# Mutations in a minibinder against a Bacteriovoracaceae DUF4157 protein

The target was a DUF4157 domain-containing protein from Bacteriovoracaceae, possibly a single domain of it.

Target sequence: MKKLSLFLLTVMSLNLFANGPAPAQLRYTEEFILEQVLKLKNWEYRPDVPMPSFHYASKTPLEVFQNAIEEQWGMRPDLITNAFAVKHNMIFILDEAVYYESKGRCMDDSVAHELTHYVQSKYRGWDMNDDSLEWDAIDIQTQFREKFCK

Starting binder sequence: MRAAFDRSDDLQAVKFLFRRARKTAARYPPDSELGQFAQAILAMSLREFDRAYQEGGFDPELLDKLLFGPQ

Structure prediction before any mutation:
């Protein structure tokens, strides 16, 4: 057991370090995804509302995410995950290609999810503590995925 | 909705689930099964939660009550 485990760990460790996680690529622009989110909601685009900034995990220091989300979540997360930081108008996206490939998803549908939170908050001023808003975002994400990720 | 949640990005659900766990821990006694479940989730880091979720380590009935039960 120990000798086999040590050999397997050595081989696996070399492969992990050598291959590091590859970033996912969007199939569509962030602006196109917003357009489709709005179309699915039957809402008009509002050019007077500032676009969020987009922050992909592979290029984002963890501290930037923690500082942006701490007040909203009541904690400092130990990894970057998909989120919309309302106060900072920032979207964070986990961009590991293997994650989306293994789930039968495309990263674009995660962007659609967080853009739904953006328009819920910045277009409509809805209370982001309302749990129904997560179901709305999941519904929009699912419709986007079925239409554009297949 | 449950099927749609199961197919959502697992990491996106973490924020929602932690918010629900806080509400559940506030509503149910800490010696109840659901209260203990909520407290266990709140004690996890995001890495610990992600690992447990991916490994199927959560009782699906308790998870359902946490996600969809009264606030």

All structures and all changes in binding came from prediction, and none was measured.

1. F16->L, R19->S, R20->N and Q54->K, made on the starting binder as the first template, gave a much poorer predicted binder. In the template's second helix, F16 lay against target D131, E134 and W135, while R19 and R20 formed salt bridges with target D131. Binder Q54, in the fourth helix, hydrogen-bonded to target K103. The mutant could not be placed reliably on the target. Removing positive charge from an acidic patch was a plausible cause, as were losing the aromatic ring and setting one lysine beside another.

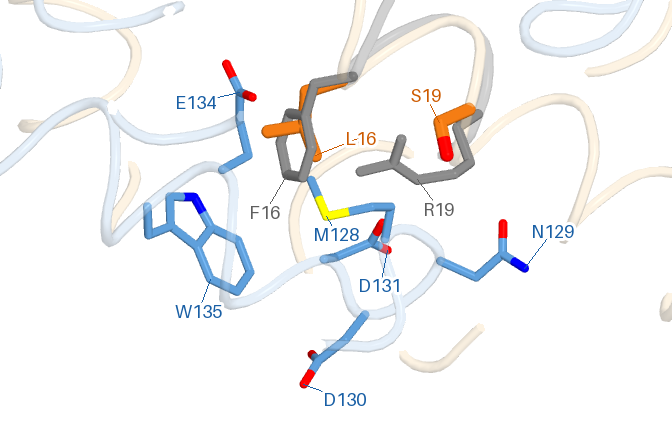
F16->L and R19->S near target D131, E134 and W135, with old side chains in gray, new ones in orange and target residues in blue. Dashes in these pictures mark polar contacts in a single prediction; the discussion ignores those that don't recur across predictions.

2. The mutant with R7->M, F18->A, R20->H and L46->V underperformed badly in silico. Binder F18 and L46 had both rested on target M75, with L46 also reaching target P77 and L79, and the backbone of binder R7 had bonded to target R105. No dependable binding mode emerged. Smaller side chains may have left the hydrophobic target loop poorly covered, and a mostly neutral histidine would be a weak substitute for binder R20 opposite target D131.

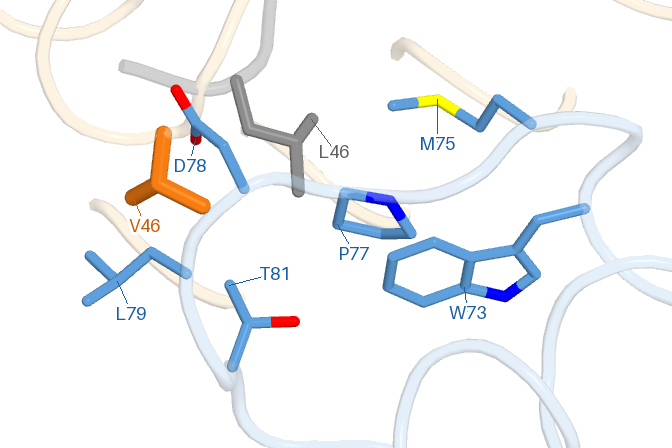
L46->V beside target M75, P77, D78 and L79.

3. Together, M1->V, L11->M, L46->I and R47->K were predicted to be harmful. Binder M1 had touched target W135, binder L11 had met target T81 and L94, and binder L46 and R47 had held the target loop around D78 through packing and backbone hydrogen bonds. The mutations were chemically conservative, so side-chain shape may have mattered, but the mutant's placement was too uncertain to show where.

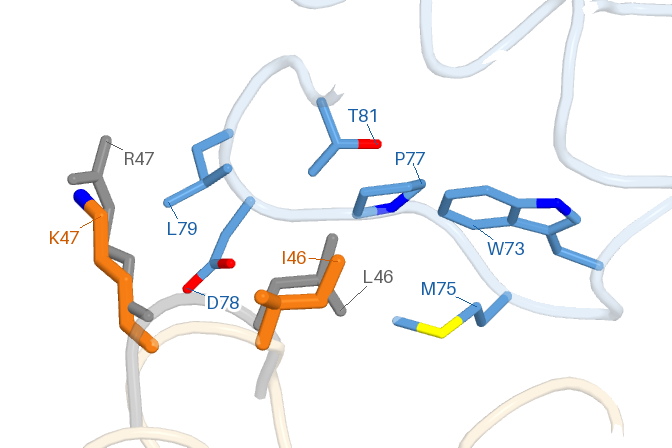
L46->I and R47->K beside target M75, P77, D78 and L79.

4. F16->Y was predicted to be harmless, though no improvement, and was not kept. The tyrosine still lay against target D131 and W135 but no longer against E134. Elsewhere, packing lapsed between binder Q12 and target N82 and between binder F18 and target M75. The site apparently accepted either aromatic ring, with no net benefit from the hydroxyl.

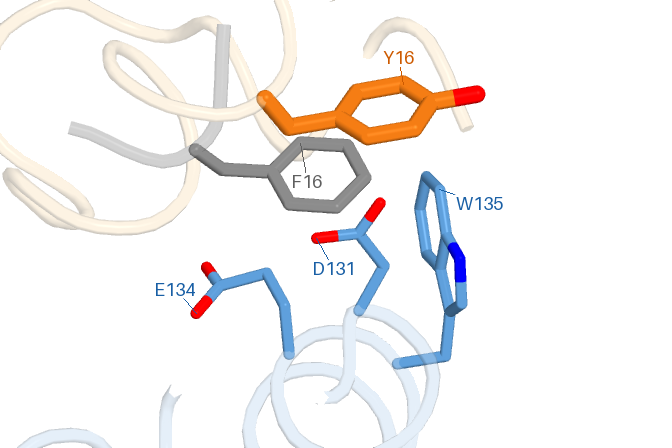
F16->Y with target D131, E134 and W135.

5. R7->Q performed about as well as the template in silico and was not adopted. This first-helix position kept its backbone hydrogen bond to target R105, and a further backbone bond replaced the close approach of like charges at target R145. Binder D9 gained a salt bridge to target R105 but also came near the acidic target D109. These changes may have offset one another, and a backbone bond need not depend on arginine.

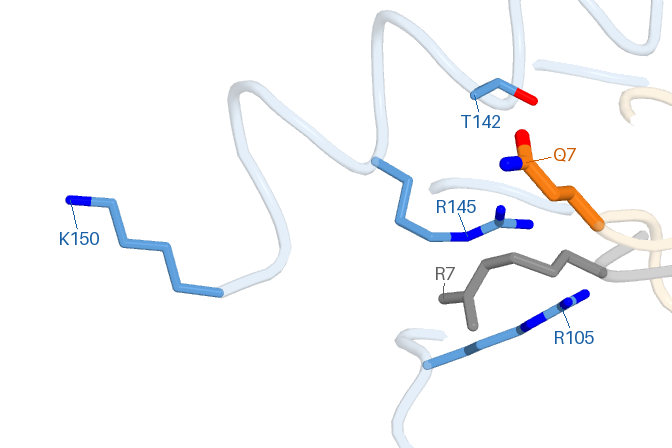
R7->Q near target R105, T142 and R145.

6. F58->Y gave a better predicted binder and became the template. Neither residue at this loop position made lasting contact with the target. At the interface, binder D9 acquired a salt bridge to target R105, and binder Q12 stopped packing against target N82. Each shift had already appeared in a mutant that brought no gain, so the contacts did not explain the result.

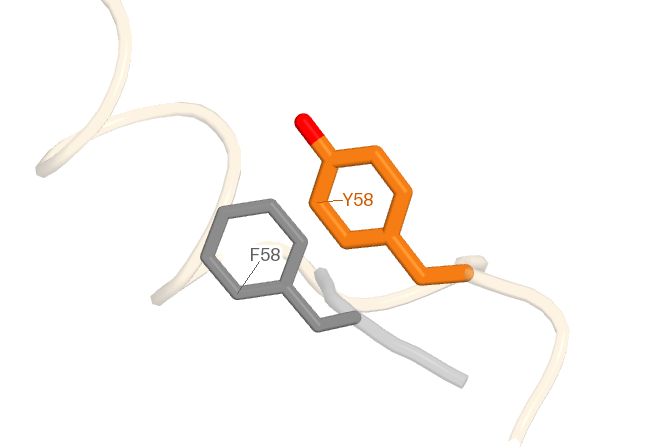
F58->Y, with no target residue close enough to be drawn.

7. D9->R was inferior by the score to the new template. The aspartate, in the loop before the second helix, had paired with target R105, whereas the arginine found no stable partner. Binder D10 took over that salt bridge, but binder K15 lost its links to target N82 and E114, and binder K23 its bond to target N129. A long, positive side chain probably fitted poorly beside the target's own arginine.

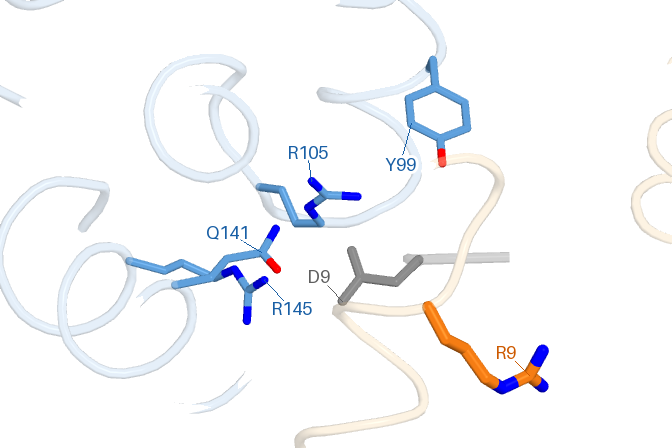
D9->R near target Y99, R105, Q141 and R145.

8. Combining M1->F, D9->I, R22->Y and K23->A was predicted to be very harmful. In the template, binder M1 and R22 leaned on target W135 and W73 respectively, binder D9 paired with target R105, and binder K23 engaged target N129 and D131. The mutant had no trustworthy modelled position. Removing the charges behind those salt bridges was a likely cost, although no mutation could be blamed individually.

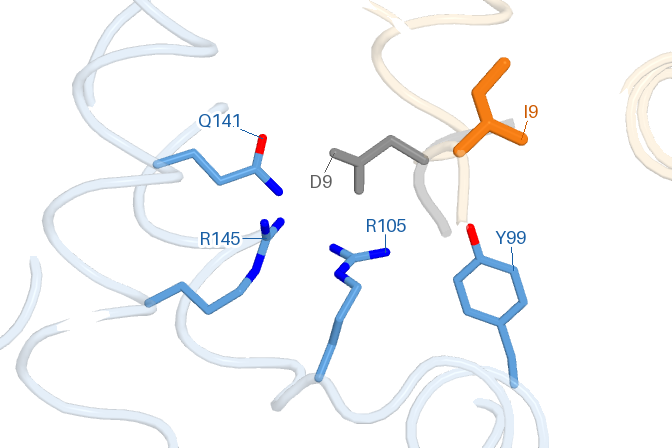
D9->I near target Y99, R105, Q141 and R145.

9. A3->E, E33->P, R47->S and A52->T jointly underperformed the template in silico. Of these binder positions, only 47 consistently touched the target. Serine there still hydrogen-bonded to target D78 but gave up the arginine's salt bridge to it and the packing against target L79. That loss could have contributed, but so could effects on the fold, since proline in the third helix and threonine in the fourth are poorer helix formers than the residues they replaced.

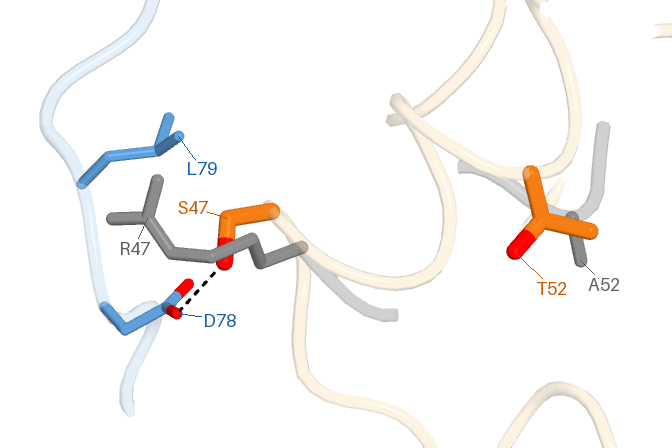
R47->S and A52->T with target D78 and L79.

10. R47->I alone made a poorer predicted binder. Isoleucine preserved the backbone bond to target D78 and packed against target D78 and L79, but the salt bridge and the hydrogen bond to the target backbone were gone. On this template, hydrophobic contact seemed unable to replace a polar partner for the aspartate.

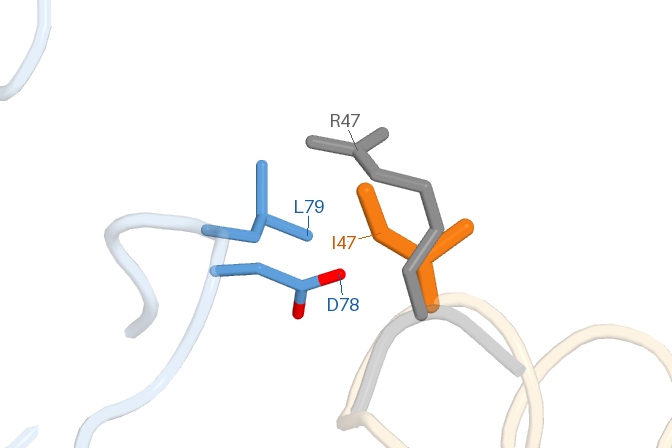
R47->I with target D78 and L79.

11. D9->S was level with the template by the score and was not carried forward. Serine lost the salt bridge to target R105 and only grazed target Y99 and I138. Nearby, binder F5 gained packing against target I138 and binder S8 a hydrogen bond to target T142, perhaps in compensation. The salt bridge thus looked dispensable, suggesting that the trouble with D9->R lay in the arginine's charge or bulk.

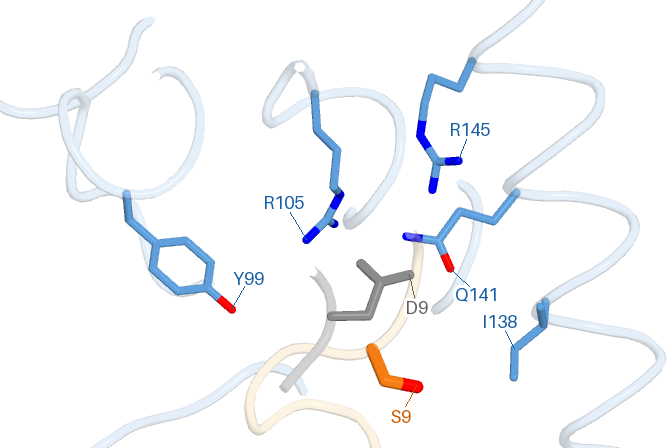
D9->S near target Y99, R105 and I138.

12. K23->L was predicted to be harmful. This second-helix lysine had formed a salt bridge with target D131 and a hydrogen bond to the backbone of target N129. Leucine could do neither and made only glancing contact with target D131. Binder R19 picked up contacts with target N129, apparently without making up the loss, which argued for keeping positive charge opposite this acidic stretch.

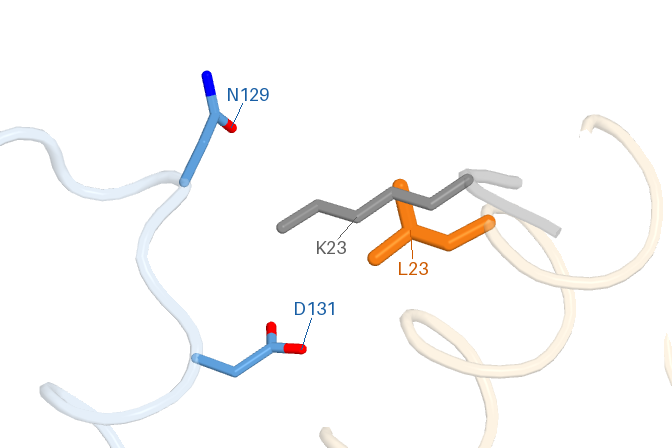
K23->L beside target N129 and D131.

13. The mutant carrying D10->N, K15->E, F16->Y and R22->Y was far inferior by the score. Binder K15 had lain against target W73, bonded to the backbone of target N82 and paired with target E114. Binder R22 also rested on target W73, while binder D10 only brushed target Y99 and K103. No reliable complex was obtained. F16->Y had been tolerated alone, and the charge reversal facing target E114 was the strongest suspect, though it was not tested separately.

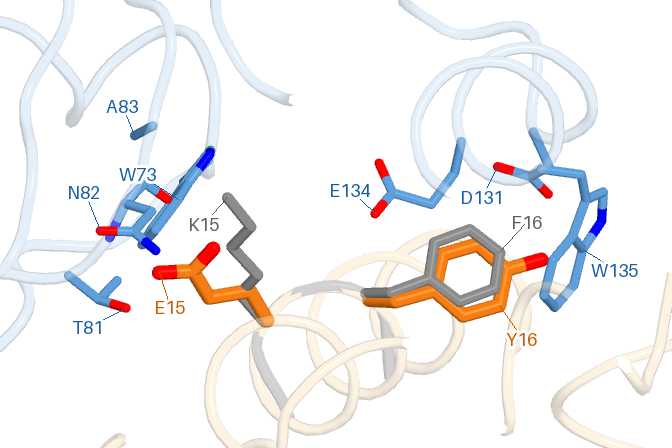
K15->E and F16->Y, with the mutant laid onto the earlier design's pose, near target W73, N82, D131 and W135.

14. M1->L, D9->A, F68->L and Q71->R produced a poorer predicted binder. Binder M1 and F68 had packed against target W135, binder D9 had paired with target R105, and the binder's C-terminal Q71 had hydrogen-bonded to target D130 and D131. None of the replacements held a persistent contact. The decline may have reflected the sum of these losses, particularly those around target W135.

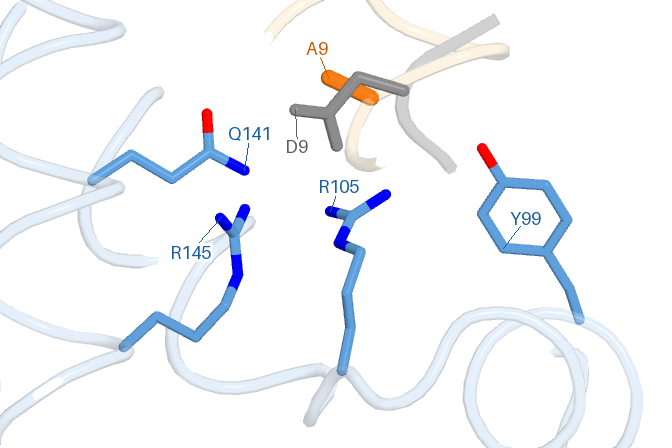
D9->A near target Y99, R105, Q141 and R145.

15. S8->M outperformed the template in silico by a wide margin and was kept alongside Y58. The serine, in the loop after the first helix, had scarcely reached target R105. Methionine instead packed against E134, W135 and I138 on a target helix. Binder R7 gained contacts with target R105 and I138, and binder D9 with target Y99, although binder Q12 lost its packing against target H113 and binder K15 its salt bridge to target E114. The long, flexible, nonpolar side chain probably covered a hydrophobic surface that serine had left unused.

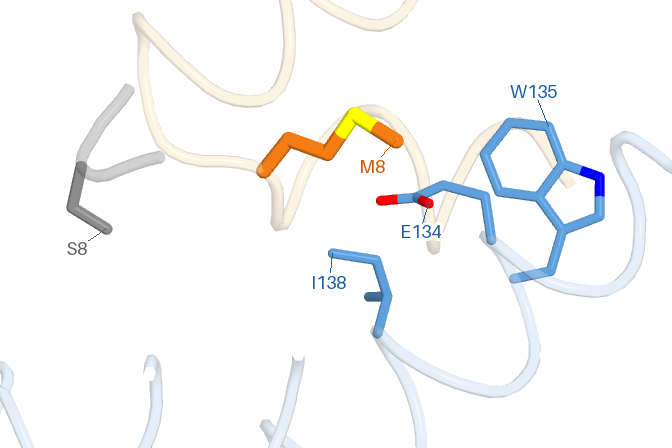
S8->M, with the old binder laid onto the new pose, beside target E134, W135 and I138.

16. M1->S, R7->F, K23->L and S45->D together were predicted to be severely harmful. Binder M1 had touched target W135, binder R7 had met target R105 and I138, and binder S45 had hydrogen-bonded to target D78. The mutant's docking was too uncertain to read new contacts from. K23->L had already been unfavorable alone, and an aspartate at binder position 45 may have added repulsion from target D78.

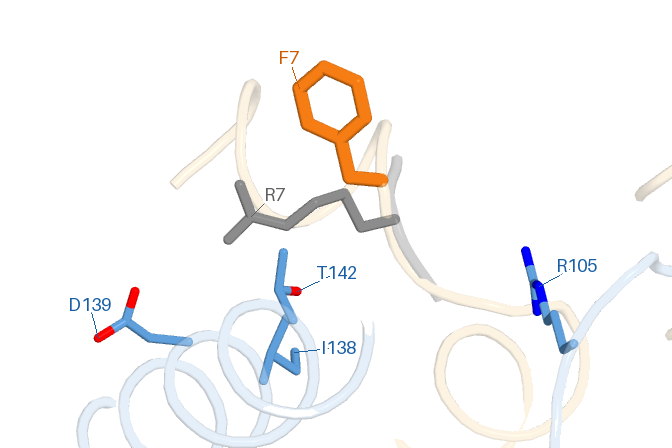
R7->F near target R105, I138, D139 and T142.

17. M1->D was superior by the score and entered the template. Like methionine, the N-terminal aspartate lay against target W135. Binder A4 gained packing against target I138, while binder Q71 lost a hydrogen bond to target D130. Aspartate often stabilizes the start of a helix and might have helped seat the binder's first helix, but the contacts did not establish this.

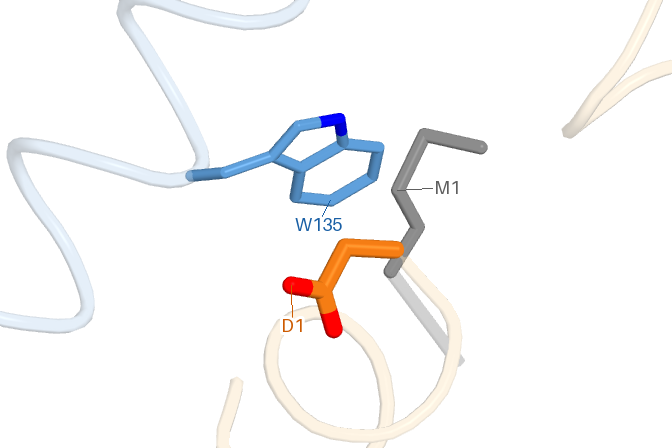
M1->D beside target W135.

18. L17->I, F18->H, F49->K and G69->T were predicted to be helpful as a group, and all joined the template. None of the outgoing residues had been in steady contact with the target at this stage. Binder H18 now packed against target M75 and hydrogen-bonded to the backbone of target W73. Binder K49 just brushed target M75, and binder I17 and T69 made no lasting contact. Binder R22 gained a bond to the backbone of target Q72 and binder R47 a salt bridge to target D78, while binder F68 left target W135. Histidine, a ring that can also hydrogen-bond, offered the most direct explanation, but its share was not isolated.

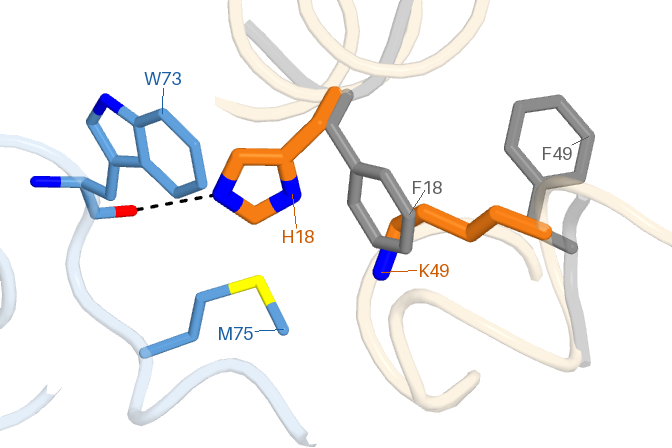
F18->H and F49->K near target W73 and M75.

19. R47->S on its own was predicted to be harmless, but brought no gain, so arginine stayed. Serine retained the backbone bond to target D78 and hydrogen-bonded to that residue's side chain, while the salt bridge and the packing against target D78 and L79 disappeared. Compared with R47->I, this suggested that a polar partner for the aspartate mattered more than charge. It also cast suspicion on the other mutations in mutant 9, although the template had changed in between.

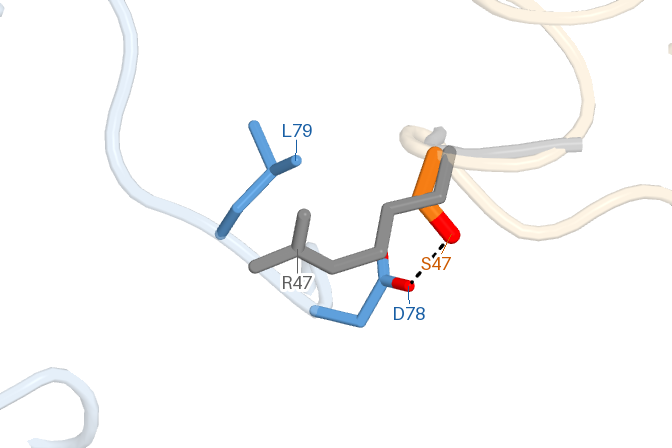
R47->S with target D78 and L79.

The best design overall was mutant 18, a far better predicted binder than the starting design, with a confidently modelled interface. It carried M1->D, S8->M, L17->I, F18->H, F49->K, F58->Y and G69->T.

Final binder sequence: DRAAFDRMDDLQAVKFIHRRARKTAARYPPDSELGQFAQAILAMSLREKDRAYQEGGYDPELLDKLLFTPQ

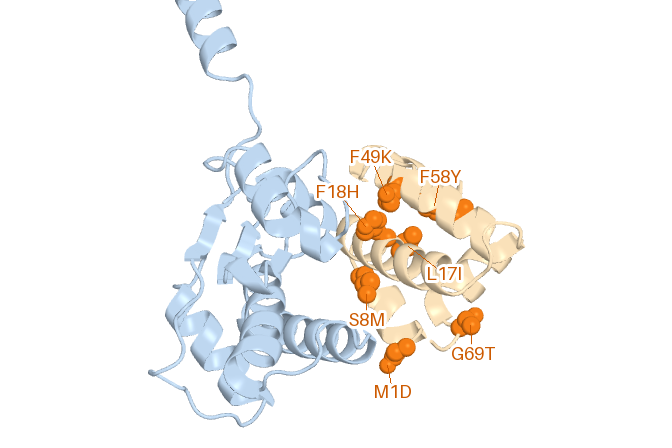
The whole final complex, with the target in pale blue, the binder in pale orange and side chains that differ from the start as orange spheres.

The predictions favored a binder that covered target W135 and I138 with nonpolar side chains. Methionine at binder position 8 gave the largest gain, with binder A4 packing nearby and either phenylalanine or tyrosine serving at position 16. Next to that patch, target D131 was met by the positive binder residues R19, R20 and K23, of which only K23 was tested alone. Binder K15 similarly paired with target E114, and binder Q12, never mutated, hydrogen-bonded to target R105, H113 and Q141.

Along target W73 to L79, the favored design mixed packing with backbone hydrogen bonds through binder H18, R22, L46 and R47. Position 47 appeared to want a polar side chain, with serine sufficient on the final template, while binder position 9 accepted aspartate or serine near target R105. Binder D1 and Y58 were also favored, for reasons the contacts left unclear.

The predictions argued against arginine at binder position 9, leucine at 23 and isoleucine at 47. With less certainty, because the evidence came from combined mutations, they also disfavored acidic residues at binder positions 15 and 45, removal of the arginines facing target D131, and trimming the side chains that covered target M75.